The target is the DNA/RNA-binding protein Alba from the TACK group of archaea.

Target sequence: MSEEKQKKPAKEEKTSKPTQTNENIVLIGKKPIMNYVVACLTFFNSGAQKVVIKARGRAISRAVDTVELLRRAFVKDLQLKGISIGTEEVTRGEGQKTNVSTIEITVAK

Starting nanobody, numbered sequentially along the chain: QLQLVESGGGLVQAGGSMRLSCAASRNIINLILGWHRQAPGKQRELVAKIIGNFPKYADSVKGRFTISRDNTKNTVYLQMNSLKVEDTAVYYCAAYDADTGTEYWGQGTQVTVSS

Predicted structure:
Amino acid sequence: MSEEKQKKPAKEEKTSKPTQTNENIVLIGKKPIMNYVVACLTFFNSGAQKVVIKARGRAISRAVDTVELLRRAFVKDLQLKGISIGTEEVTRGEGQKTNVSTIEITVAK
Amino acid sequence: QLQLVESGGGLVQAGGSMRLSCAASRNIINLILGWHRQAPGKQRELVAKIIGNFPKYADSVKGRFTISRDNTKNTVYLQMNSLKVEDTAVYYCAAYDADTGTEYWGQGTQVTVSS
């Protein structure tokens, strides 16, 4: 019977990895932009061909900042594969509905 | 609001090694850090930069120079090996805050490589 306890994961040397999953998605939040650039670089360095940067609301400008800093400073030939914009309906407390703008930016090395 | 002070420069023979240090006046964990140099009569050029643990180097120094950071000491290092006369320059520490767009520069330290 295999123990549910995983083999010890590689020790994370950084406290600021904002990556939410291992599926090449970077969700932009309130952390420093540097954290999201590092997350993108980590995916590419691990062999990913594409990374999807997602943001909504006030985080949208930060998503663009992340992509442009990644391109300008580290991946000069970064390819912009696509941008999808949209609206997400969010229910807040008491059932209040609010529409929030969304963006998905797909980039490749 | 961020002061950068370089140290460790001086005279070294070609083929030798030298380590530059850059002390920052506050926390550097969220900054992009780098070293630039300016040789006499030339424009300032990027030597190395680092974000998180991802360094990038100018082609002229790859394999010879190593940038590193110690966030607990608010210090950035440039280890320079196999020095050449053409590495002679004033070396500047730089920091970039991506959230504000602000650049910070030190006053520079002279590195002179003699043949």

All structures and binding effects described here come from computational prediction, and none has been measured in the laboratory.

Step 1 makes the substitution I51A in CDR2, where the isoleucine lies against a hydrophobic patch formed by target M34, V37, V38 and F74. The variant is predicted to bind far more tightly than the start and becomes the reference, the design on which further substitutions are made and judged. Alanine keeps the contacts with M34 and F74, while binder I32 now reaches target M34 and binder Y96 reaches target L69. The smaller side chain probably lets the neighboring loops settle closer to the target's helices.

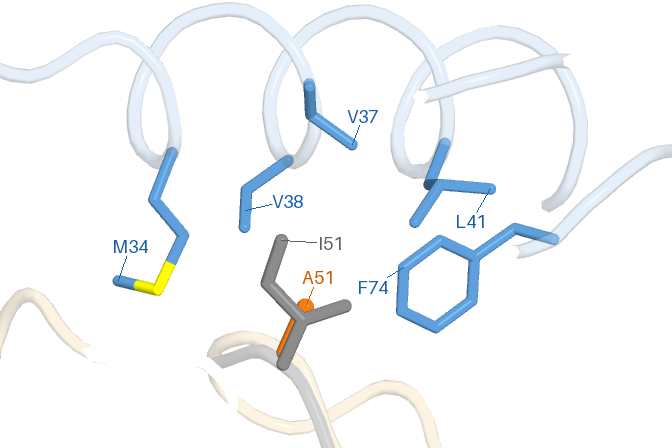
I51A beside target M34, V37, V38 and F74, with the old side chain in gray, the new one in orange and target residues in blue. Dashes in these pictures mark polar contacts in a single prediction; only those that persist from model to model count as bonds in the text.

Step 2 tries N30L in CDR1, replacing an asparagine that rests on target P32. Binding is predicted to be much weaker, so the reference stands. The variant cannot be placed reliably on the target, leaving no new contacts to examine. This spot beside a target loop may suit a compact polar side chain better than a hydrophobic one.

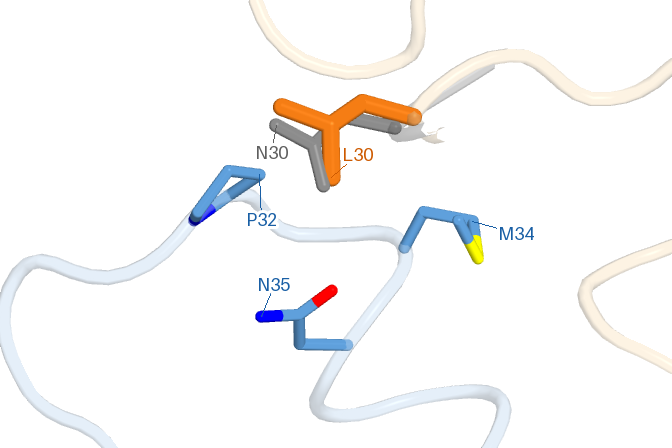
N30L near target P32, M34 and N35.

Step 3 pairs L31I in CDR1 with G52F in CDR2. Both original residues graze target M34, and the glycine also brushes target V38. The pair is predicted to bind far more weakly and is dropped. No dependable bound structure emerges. A phenyl ring may not fit where glycine sat, although the altered branching at binder position 31 could also be responsible.

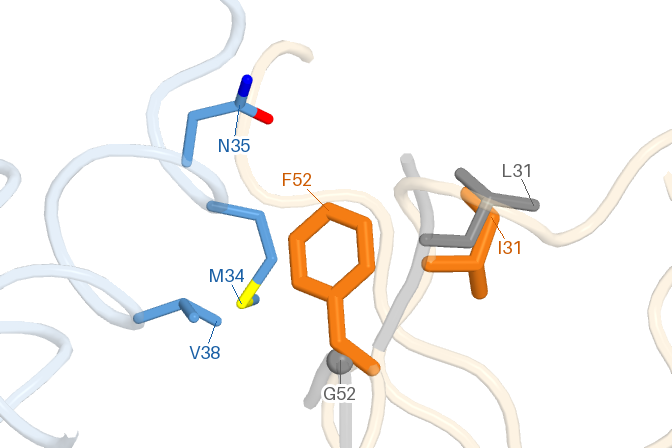
G52F and L31I with target M34, N35 and V38.

Step 4 combines N30I with A98Y in CDR3. The asparagine touches target P32, and the alanine sits against target I33. The prediction is for much weaker binding than the reference, with no clear docking arrangement. A second hydrophobic replacement at binder position 30 echoes step 2, but tyrosine could also crowd the space that held only a methyl group.

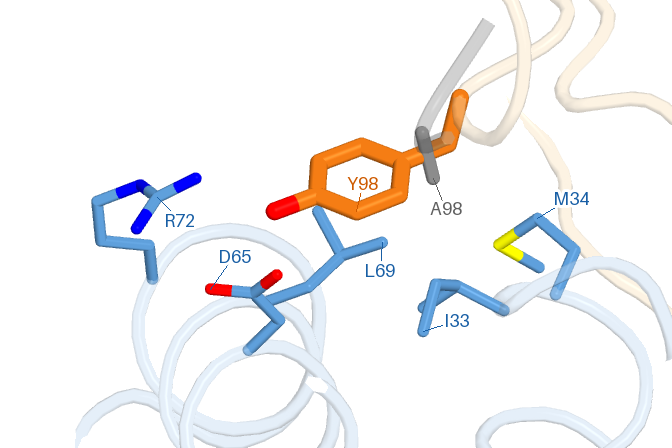
A98Y among target I33, M34, D65, L69 and R72.

Step 5 introduces I32D in CDR1 and D99Y in CDR3. Binder I32 contacts target M34, L69 and F74. Binder D99 lies against target P32 and I33, hydrogen-bonds to the I33 backbone and forms a salt bridge with target R62. This variant is expected to bind far more weakly and is set aside. Its placement is uncertain, but either change could be costly: one puts a charge on a hydrophobic surface, and the other removes a well-paired carboxylate.

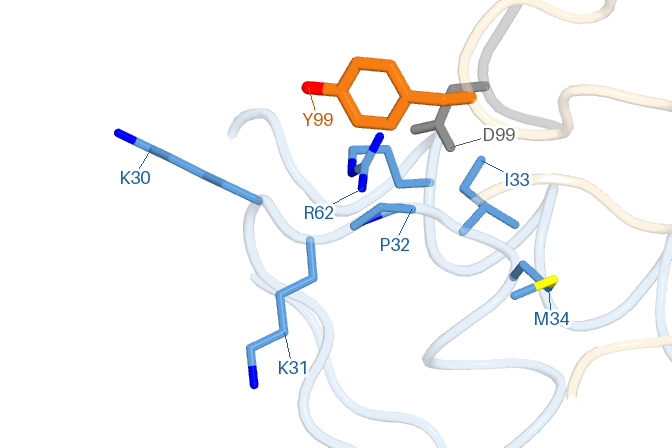
D99Y laid onto the reference pose, near target P32, I33 and R62.

Step 6 tests F54M with D99Q. In CDR2, F54 spans target V38, L41, T42 and N45 along one helix, while binder D99 holds its links to target P32, I33 and R62. Predicted binding weakens sharply, and neither substitution is kept. Without a trustworthy structure, the explanation rests on chemistry. Methionine lacks the broad, rigid ring, and glutamine can hydrogen-bond but cannot form a salt bridge, so either loss might matter.

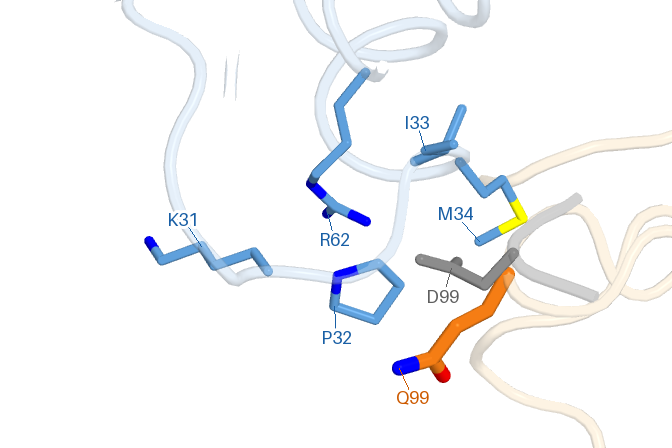
D99Q superimposed on the reference pose, with target P32, I33 and R62.

Step 7 makes I29V in CDR1 and A98S. The isoleucine only skims target M34, and the alanine contacts target I33. The variant is predicted to bind more weakly, leaving the reference in place. Valine still skims M34, and serine keeps I33 while adding contact with M34 and a hydrogen bond to its backbone. However, binder D99 loses its packing against I33. A new hydrogen bond need not be a net gain, perhaps because burying a hydroxyl has a cost or because it shifts a neighbor.

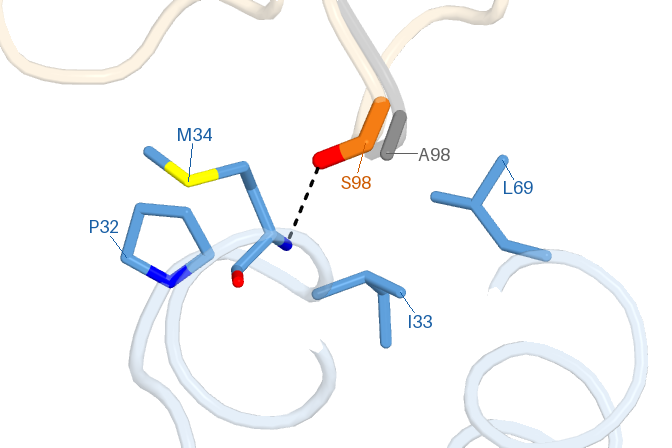
A98S next to target P32, I33, M34 and L69.

Step 8 makes the single change K49G in CDR2. The lysine touches target A73 and F74 and donates a hydrogen bond to the A73 backbone. Weaker binding is predicted, and the change is discarded. Glycine makes no lasting contact with the target, which suggests that this position needs a side chain long enough to reach the end of the helix.

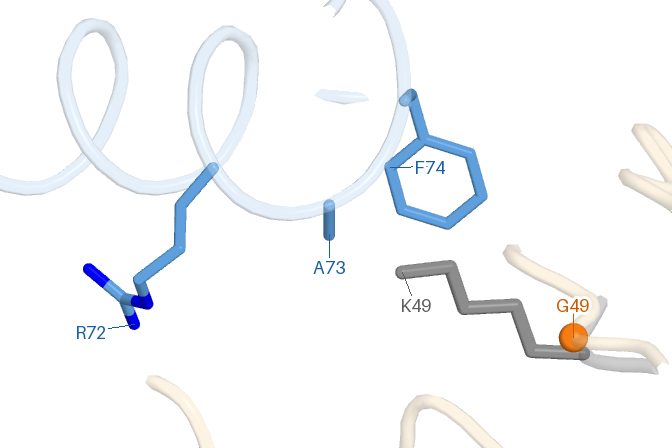
K49G opposite target R72, A73 and F74.

Step 9 joins I32L to K56L in CDR2. Binder I32 meets target M34, L69 and F74, while binder K56 touches F74 and hydrogen-bonds to its backbone. The pair is predicted to bind more tightly, so both substitutions join I51A in the new reference. Each leucine contacts target F74, but the other contacts and the hydrogen bond are gone. The contacts alone do not explain the gain. Leucines may give the aromatic ring a better-fitting hydrophobic surround, though neither can be credited separately.

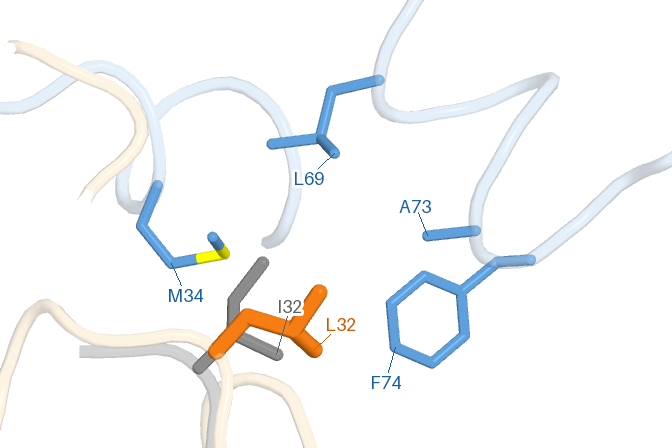
I32L with target M34, L69, A73 and F74.

Step 10 applies L32K to the CDR1 leucine resting against target F74. The variant is predicted to bind much more weakly than the new reference, so leucine stays. No reliable complex is obtained. Because this substitution is made alone, it supports the inference from step 5 that a charge is poorly tolerated against this hydrophobic patch.

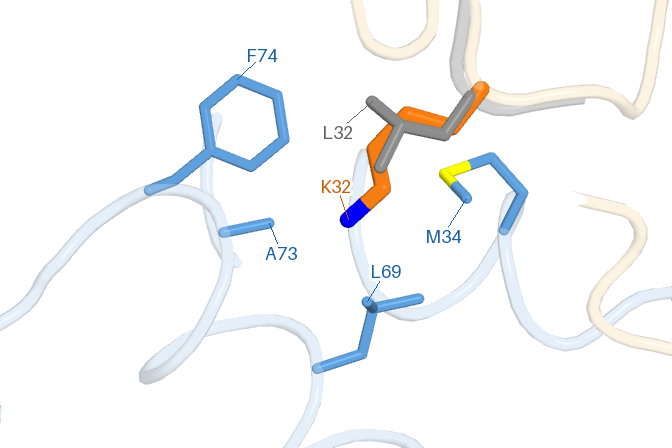
L32K laid onto the reference pose, facing target M34, L69, A73 and F74.

Step 11 makes F54T and Y96V. Binder F54 covers target V38, L41, T42 and N45, while Y96 in CDR3 contacts target L69 and hydrogen-bonds to target R72. Modelled binding is far weaker, and the reference is retained. The variant's position on the target is unresolved. Both short, branched replacements probably fail to reach surfaces that the aromatic rings covered.

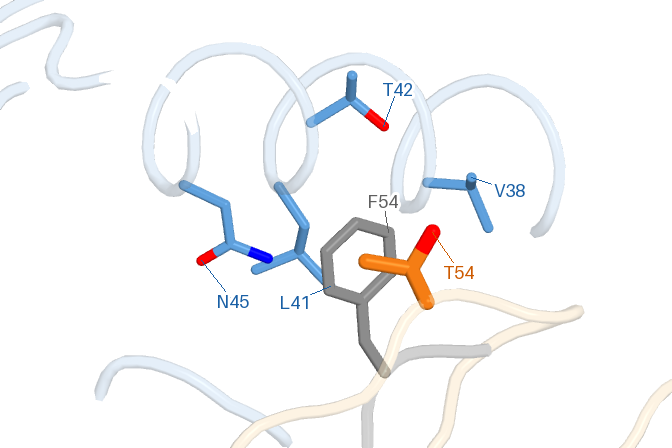
F54T alongside target V38, L41, T42 and N45.

Step 12 couples L32V with F54S, altering the leucine on target F74 and the phenylalanine on the target helix from V38 to N45. This design is also predicted to bind far more weakly and is not carried forward. It has no well-defined binding mode. Both substitutions remove hydrophobic surface, a plausible cause, but their shares cannot be separated.

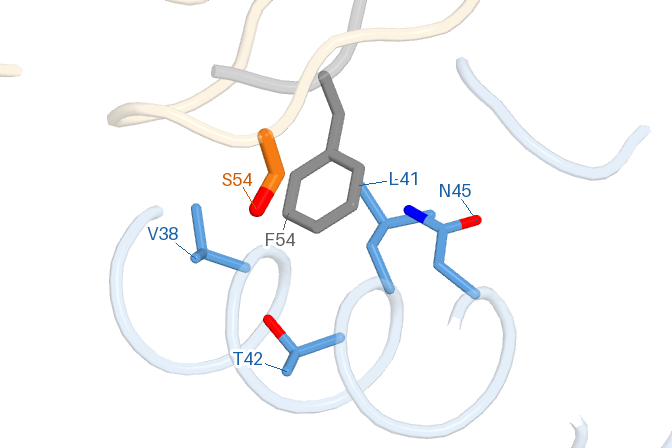
F54S beside target V38, L41, T42 and N45.

Step 13 brings together G52K and D99Y. The glycine lightly touches target V38, and the aspartate engages target P32, I33 and R62. Much weaker binding is expected, and the reference is unchanged. The bound geometry is again uncertain. Lysine may be too large for the glycine's site, and tyrosine cannot replace the charge pairing with R62.

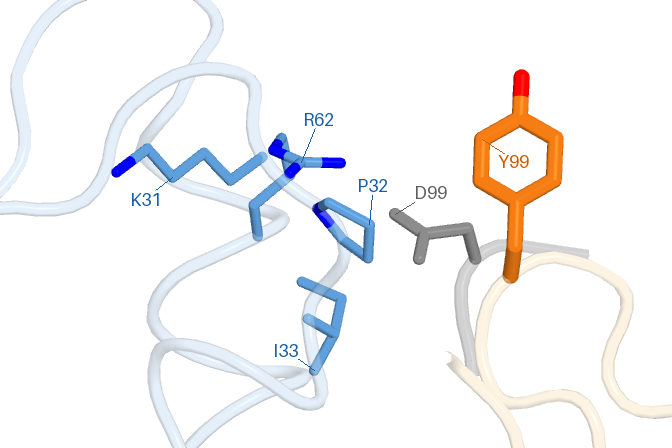
D99Y near target K31, P32, I33 and R62.

Step 14 uses L32P and L56V to replace both leucines that contact target F74. The result is predicted to bind far more weakly, and both leucines are retained. No convincing complex forms in the prediction. Proline may distort CDR1, and shorter side chains may enclose F74 less well.

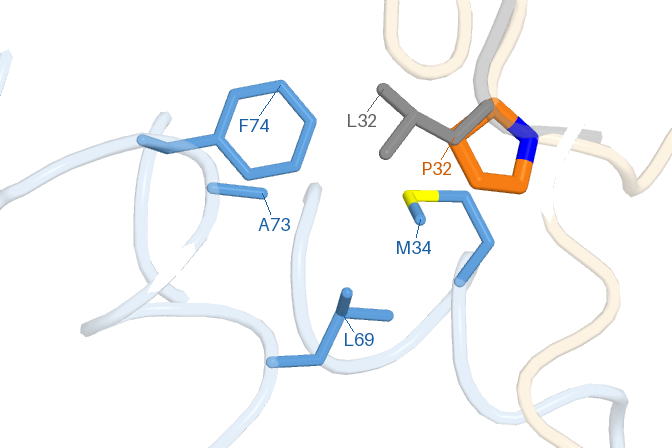
L32P with target M34, L69, A73 and F74.

Step 15 makes K49R and G101R. Binder K49 touches target A73 and hydrogen-bonds to its backbone, whereas G101 in CDR3 has no persistent target contact. Tighter binding is predicted, and this variant becomes the reference. R49 preserves the lysine's interactions and also reaches target F74, R101 forms a salt bridge with target D65, and binder A51 regains contact with target M34. The added packing and the new charge pair may both help, apparently outweighing any repulsion between R49 and nearby target K76.

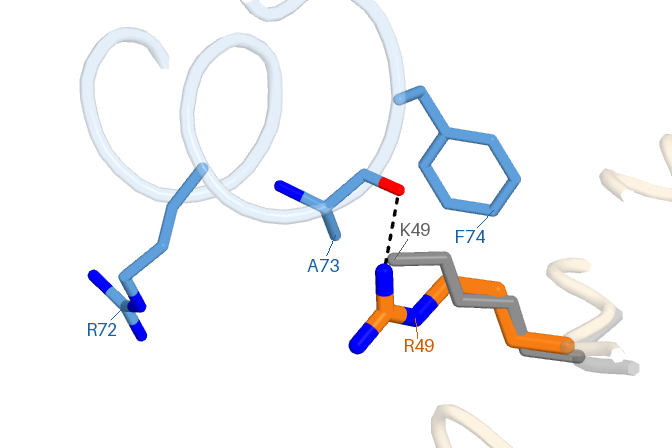
K49R next to target R72, A73 and F74.

Step 16 tries I50Y with L56V, both in CDR2. The isoleucine makes only glancing contact with target F74, while the leucine sits against it. The variant is predicted to bind much more weakly and is rejected. V56 still contacts F74, but Y50 finds no stable partner on the target, and binder R49 loses both its hydrogen bond to target A73 and its contact with F74. The damage may therefore be indirect, with one or both substitutions displacing R49.

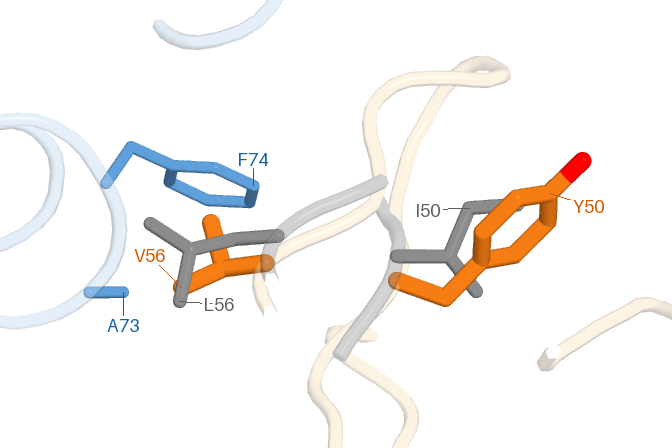
L56V and I50Y near target A73 and F74.

The best-ranked design is the reference from step 15, which carries I32L, K49R, I51A, K56L and G101R. It is predicted to bind far more tightly than the start, and its interface is modelled with confidence.

Final sequence: QLQLVESGGGLVQAGGSMRLSCAASRNIINLLLGWHRQAPGKQRELVARIAGNFPLYADSVKGRFTISRDNTKNTVYLQMNSLKVEDTAVYYCAAYDADTRTEYWGQGTQVTVSS

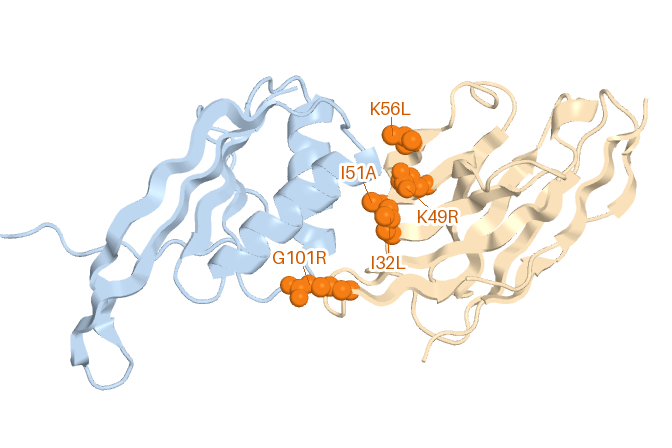
The whole final complex, with the target in pale blue, the binder in pale orange and side chains that differ from the start as orange spheres.

Against Alba, the predictions favor a closely fitted hydrophobic center around target M34 and F74. The binder supplies it with a small alanine at position 51 and leucines at 32 and 56, the leucines being favored as a pair. Aromatic binder residues extend the surface, with F54 along the target helix from V38 to N45 and Y96 on target L69.

Around that center, the predictions favor matched polar groups. Binder N30 sits by target P32, and binder D99 engages the backbone of target I33 and the charge of R62. A long hydrogen-bond donor at binder position 49 reaches the backbone of target A73, and an arginine at 101 pairs with target D65. The evidence for positions 54, 96, 99 and 101 is less direct, since each changes only alongside another.

The clearest things to avoid in the binder, according to the predictions, are leucine at 30, lysine at 32, glycine at 49 and the bulk of isoleucine at 51. Paired substitutions also caution against enlarging G52, A98 or I50, shortening the leucines at 32 and 56, and giving up the aromatic rings at 54 and 96 or the carboxylate at 99.